The target was the sporulation initiation factor Spo0A C-terminal domain-containing protein from Ruminococcus.

Target sequence: MKKVTEAEVYKLLVRIGVSAGYTGIDYIIRAVFAINAGKVDNLGEVYDIIAKEDNIKSGAVERNIRTAINRAYEHRPRIFSELFSIDSKPTNKLFIYAVVNYFRYGKVGKA

Starting nanobody, numbered sequentially along the chain: QVKLQESGGGLVQPGESLTLSCAVSVRLSDFFRVGWYRQAPGKQREMVASITLSGRTKYLDSVKGRFTVSRDNTKNTVKLQMNSLKPEDTAIYYCNAKESSWYETYDYWGQGTQVTVSS

Here is the predicted structure of the unmutated complex.
């Protein structure tokens, strides 16, 4: 079983085009870890936790994540298809769960 | 295997500056969050500053605007620039690297470096 760290998730996100310079990458990593831990029932709860920790609104968390994902998809749609079988602009939920499953079950289509 | 070594501490006058440096024996880019904690005599260890791979920083409220944390992933160093030092900043300063995985979180600590601001 591979050891999955925050640094490994970060490196994947940068590789697929999520900008290191935006707050959204940090929120995506925190969401991936929260969903994997099973301590939340849905992404809305994740946004609330992050918002409380960072003293901002949950809507701002959602928008930062959505913006980061949308920009990455627009720049590198092929890698989304290759790594996650995502063939159109994904929702936050679709993408975050795809990343969790990628690390849980290994890289699908890895050479 | 992972070793953190602080340097740059010392005795200074109020209002002066110090730069703390931390040399990390492994690739710094393997740590998403790194930073600095401090502990004054009789007090609990407290987070002073942290920085992520994405460049996002957090600071203790009492040091905001005076302290700046940075990381150089090519030189495997973490730095803390401390300006406008006050007697209440007197403490042992510890470098920290946090390895958070799905199964466990482990904190690596340096041995600490003393910062003393005379009153």
């Amino acid at each position: 079983m591979k050891k999955v760290t925050e640094a490994e998730v970060y490196k994947l996100l940068v590789r697929i085009g999520v900008s290191a310079g935006y707050t959204g990458i940090d929120y995506i990593i925190r969401a991936v870890f929260a969903i994997n831990a099973g301590k939340v029932d849905n992404l809305g709860e994740v946004y609330d936790i992050i918002a409380k920790e960072d003293n901002i609104k949950s809507g701002a968390v959602e928008r930062n994540i959505r913006t980061a994902i949308n920009r990455a998809y627009e720049h590198r749609p092929r890698i989304f298809s290759e790594l996650f079988s995502i063939d159109s602009k994904p929702t936050n939920k679709l993408f975050i769960y795809a990343v969790v499953n990628y690390f849980r079950y290994g890289k699908v289509g890895k050479a | 295997q992972v070793k953190l070594q602080e340097s740059g501490g010392g005795l200074v006058q109020p209002g002066e500056s110090l730069t703390l440096s931390c040399a990390v024996s492994v690739r710094l880019s393997d740590f998403f969050r790194v930073g600095w904690y401090r502990q004054a005599p009789g007090k609990q260890r407290e987070m002073v500053a942290s920085i992520t791979l994405s460049g996002r920083t957090k600071y203790l409220d009492s040091v905001k605007g005076r302290f700046t944390v940075s990381r150089d992933n090519t030189k495997n160093t973490v730095k803390l620039q401390m300006n406008s030092l006050k007697p209440e900043d007197t403490a042992i300063y510890y470098c920290n690297a946090k390895e958070s995985s799905w199964y466990e979180t482990y904190d690596y600590w340096g041995q600490g470096t003393q910062v003393t601001v005379s009153s």

Everything said here about structure and binding comes from computer predictions, not from measurements.

## Design 1: L53->G

L53->G, in CDR2, came out far behind the starting nanobody in the prediction. The leucine had rested against target A7 and Y10, with a backbone hydrogen bond to Y10. Glycine gave no reliable binding pose, perhaps because it removed that hydrophobic contact and loosened the loop.

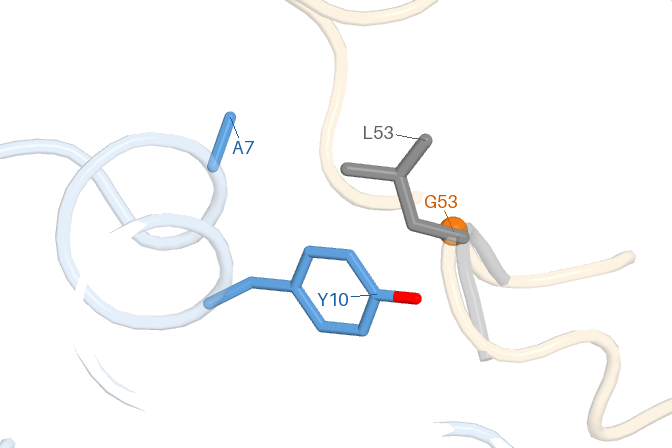
L53->G overlaid on the earlier pose beside target A7 and Y10, with the old side chain gray, the new orange and target residues blue. Dashes in these pictures mark polar contacts in a single prediction; the description keeps to bonds found in a majority of the models.

## Design 2: S29->Y

S29->Y, in CDR1, was predicted to improve binding and became the running best. Serine had only grazed target A7 and K11, whereas tyrosine lay against Y10 and K11. Its ring probably suited the neighboring aromatic ring and the lysine's hydrocarbon stem.

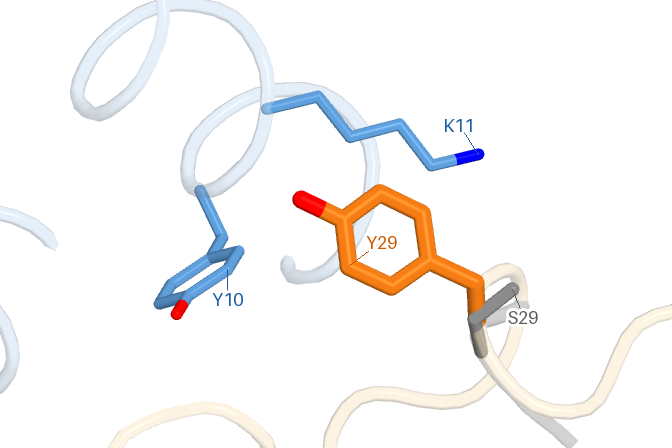
S29->Y with target Y10 and K11.

## Design 3: L53->S

With L53->S, the design scored far below the running best. Like glycine, serine left the pose uncertain. A small polar side chain presumably could not cover target A7 and Y10 as leucine had.

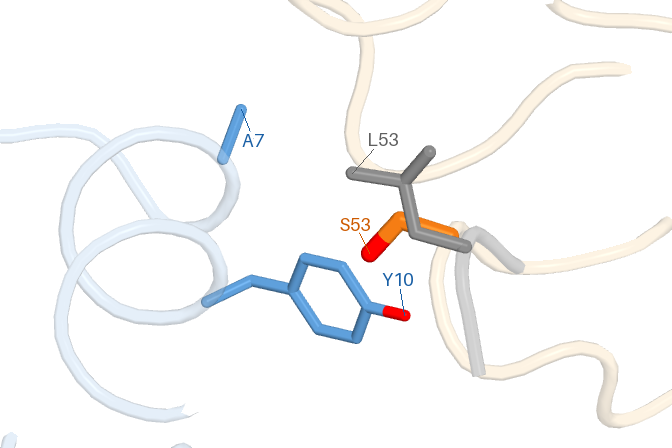
L53->S overlaid on the earlier pose, with target A7 and Y10.

## Design 4: S101->R

The CDR3 edit S101->R was predicted to impair binding. Serine had fitted against target K3 and T5. Arginine still touched K3 but lost T5, and its positive charge so near the lysine was probably unfavorable.

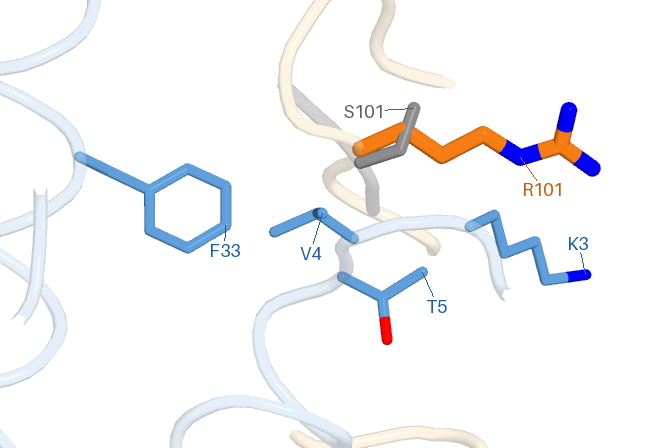
S101->R with target K3, V4, T5 and F33.

## Design 5: S54->R

S54->R, in CDR2, fell far behind in the prediction. The serine had only brushed target Y10, G21, I25 and D26, and the arginine version could not be placed with confidence. The site may have been too cramped for a long side chain, even with an aspartate nearby.

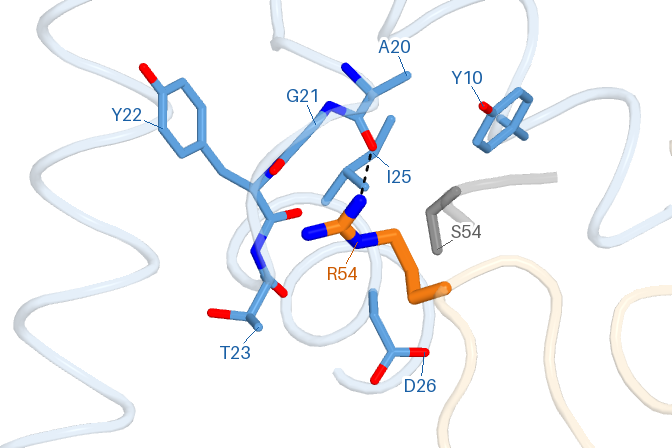
S54->R with target Y10, A20 to T23, I25 and D26.

## Design 6: Y29->R

The design carrying Y29->R was predicted to bind worse. Tyrosine's contact with target Y10 and K11 gave way to a glancing touch on A7 and K11, much as with the original serine. Length alone apparently could not replace the ring.

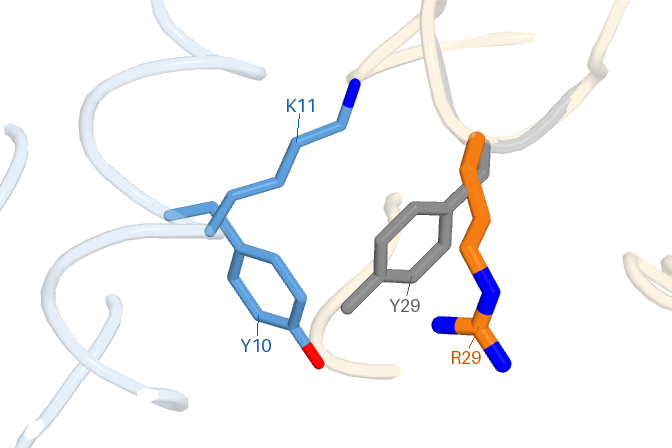
Y29->R with target Y10 and K11.

## Design 7: L53->N and R56->K

Together, the CDR2 edits L53->N and R56->K scored far below the running best. Asparagine still met target Y10 but lost A7 and the backbone hydrogen bond. Arginine had formed salt bridges with target D26 and D54, while lysine bridged only D54 and merely leaned on D26. Either loss could have mattered.

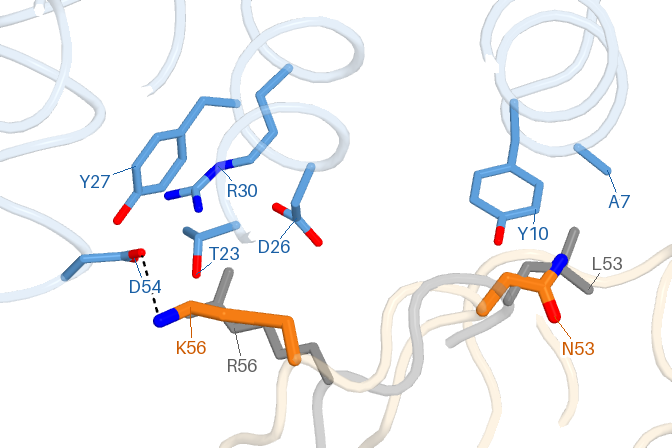
L53->N and R56->K with target A7, Y10, D26, R30 and D54.

## Design 8: F32->Y

F32->Y, in CDR1, came out ahead in the prediction and joined Y29 in the running best. Phenylalanine had nestled against target E6, Y10 and I29. Tyrosine kept those contacts, touched A7 and hydrogen-bonded to D26. The likely benefit was a hydroxyl that reached a carboxylate without sacrificing the ring's fit.

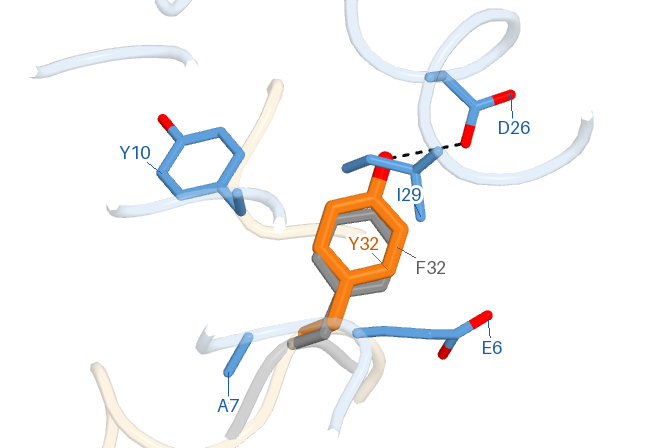
F32->Y with target E6, A7, Y10, D26 and I29.

## Design 9: D30->N

Predicted binding was worse after D30->N, in CDR1. Aspartate had formed a salt bridge with target K11, but the similarly sized, neutral asparagine only skimmed A7 and K11. This suggested that the charge mattered. Binder S101 also lost contact with target T5.

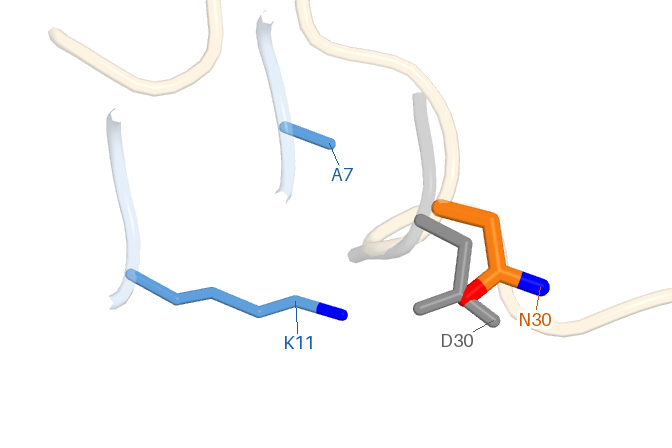
D30->N with target A7 and K11.

## Design 10: S100->K and Y103->E

The CDR3 pair S100->K and Y103->E scored above the running best and replaced it. Lysine kept serine's contact and backbone-to-backbone hydrogen bond with target E6, and also reached F33. Neither residue at binder position 103 touched the target consistently. The lysine's longer reach was a plausible explanation, but neither edit was tested alone.

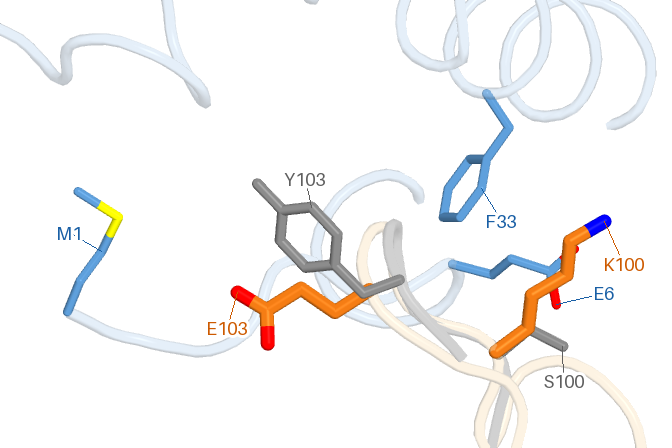
S100->K and Y103->E with target M1, E6 and F33.

## Design 11: E99->Y and K100->L

E99->Y with K100->L, both in CDR3, came out behind in the prediction. Leucine preserved lysine's contacts with target E6 and F33, but tyrosine traded glutamate's salt bridge with target K3 for contact with T5. Binder S101 also lost K3, while binder R33 gained salt bridges with target E6 and D26. Letting go of K3 may have outweighed those gains, though the edits' effects could not be separated.

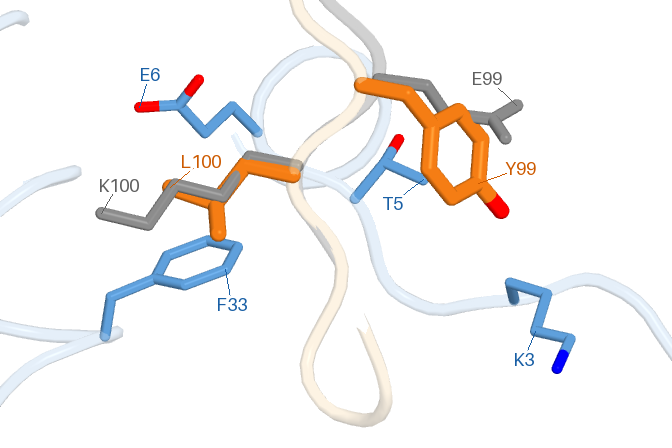
E99->Y and K100->L with target K3, T5, E6 and F33.

## Design 12: F31->K

F31->K, in CDR1, was predicted to bind far worse. Both residues made only faint contact with target A7, so the contacts did not explain the drop. The phenylalanine may have supported the loop's shape.

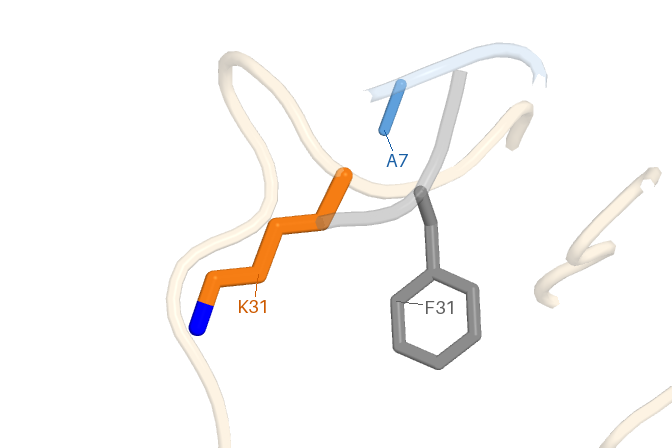
F31->K with target A7.

## Design 13: D30->E

D30->E scored about level with the running best, which kept its aspartate. Glutamate retained both the salt bridge with target K11 and the potentially repulsive closeness to E8, so the charge seemed to matter more than side-chain length. Binder S54 and R56 gained contacts with target Y22, to no clear advantage.

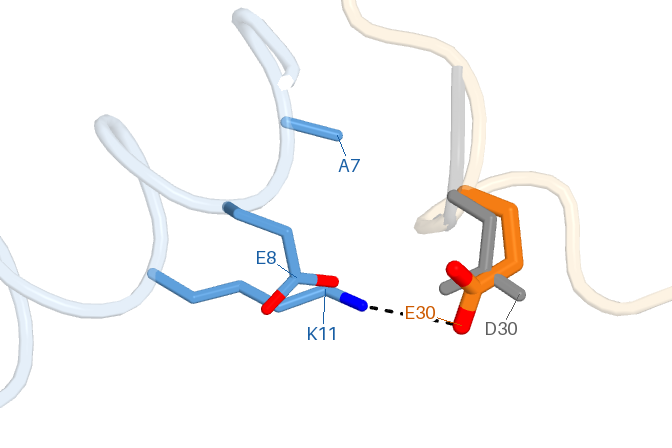
D30->E with target A7, E8 and K11.

## Design 14: Y29->Q and Y32->D

Combining Y29->Q and Y32->D was predicted to impair binding greatly. Glutamine lost target Y10 and hardly reached A7 and K11. Aspartate gave up target Y10, I29 and the hydrogen bond to D26, and set a negative charge beside E6. Binder L53 lost its hydrogen bond to Y10, although binder K100 gained a salt bridge with E6. Removing both rings probably undermined the whole patch around Y10.

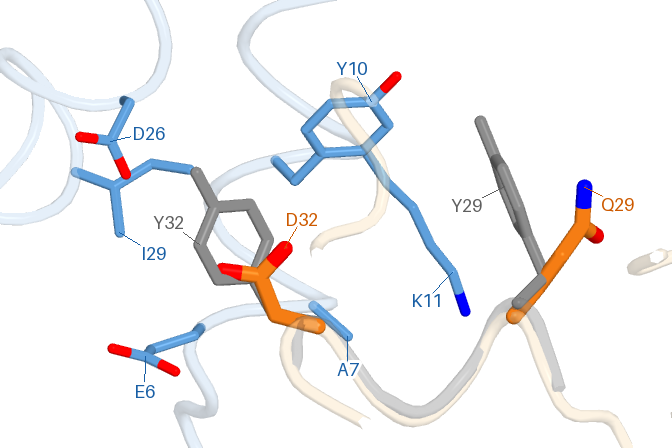
Y29->Q and Y32->D with target E6, A7, Y10, K11, D26 and I29.

## Design 15: S101->R

S101->R, now on a binder carrying Y32, K100 and E103, again scored below the running best. As before, arginine lost serine's contact with target T5 and sat next to the positive K3, consistent with a local charge mismatch.

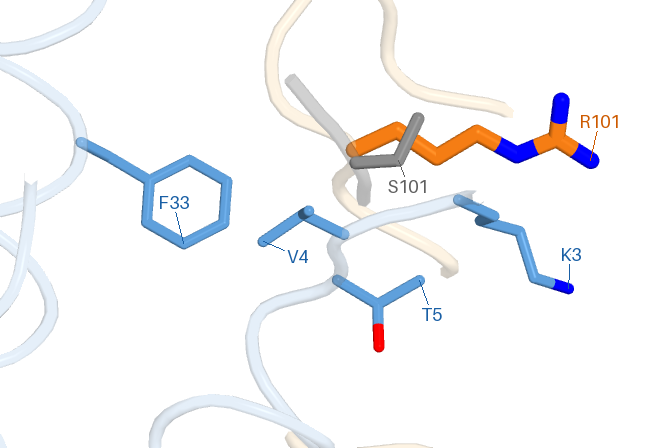
S101->R with target K3, V4, T5 and F33.

## Design 16: D30->Y

D30->Y came out behind in the prediction. Tyrosine gave up the salt bridge with target K11 and only grazed A7 and K11, while binder L53 lost contact with A7. As with asparagine, relief from the negative target E8 apparently did not make up for the missing bridge.

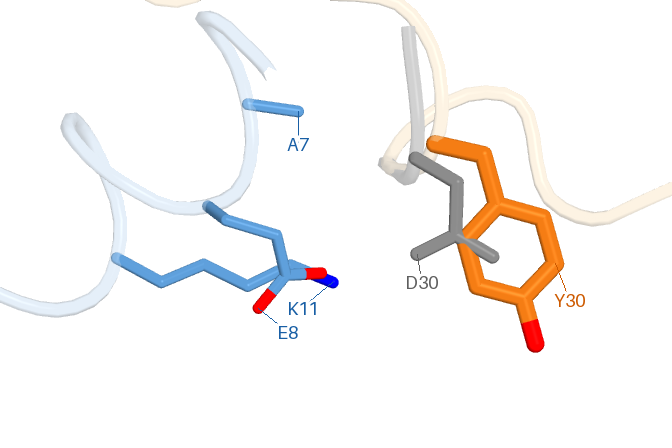
D30->Y with target A7, E8 and K11.

## What the predictions favor

The overall best was design 10, carrying S29->Y, F32->Y, S100->K and Y103->E. It was predicted to bind far better than the starting nanobody, with a confidently modelled interface.

Final sequence: QVKLQESGGGLVQPGESLTLSCAVSVRLYDFYRVGWYRQAPGKQREMVASITLSGRTKYLDSVKGRFTVSRDNTKNTVKLQMNSLKPEDTAIYYCNAKEKSWEETYDYWGQGTQVTVSS

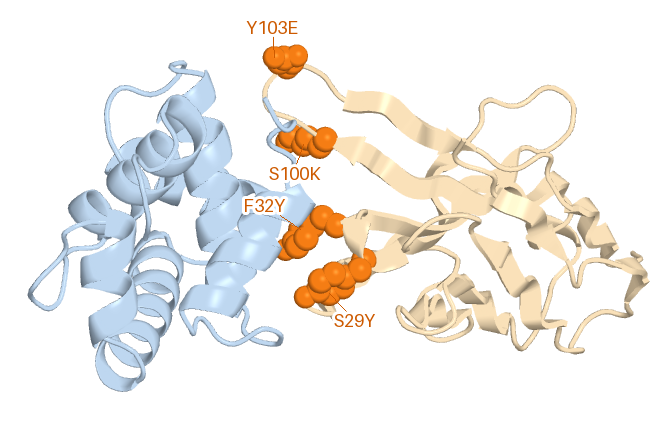
The whole final complex, with the target pale blue, the binder pale orange and the side chains that differ from the start as orange spheres.

The predictions favored large rings and a hydrophobic side chain around target Y10: tyrosine at binder 29, leucine at 53, and tyrosine at 32, which also hydrogen-bonded to target D26. They favored an acid at binder 30, either aspartate or glutamate, opposite target K11. Binder R56, bridging target D26 and D54, and E99, bridging K3, also looked worth keeping, though each was changed only alongside another edit.

In CDR3, binder K100 and W102 formed backbone hydrogen bonds with target E6 and V4, respectively. A long side chain at 100 reached target F33, and W102, which was never varied, lay against target V4, F33, N36, V100, F103 and R104.

The predictions argued against shrinking binder L53, replacing either CDR1 tyrosine with a non-aromatic polar residue, neutralizing position 30, swapping F31 for lysine, or putting arginine in place of the small serines at 54 and 101.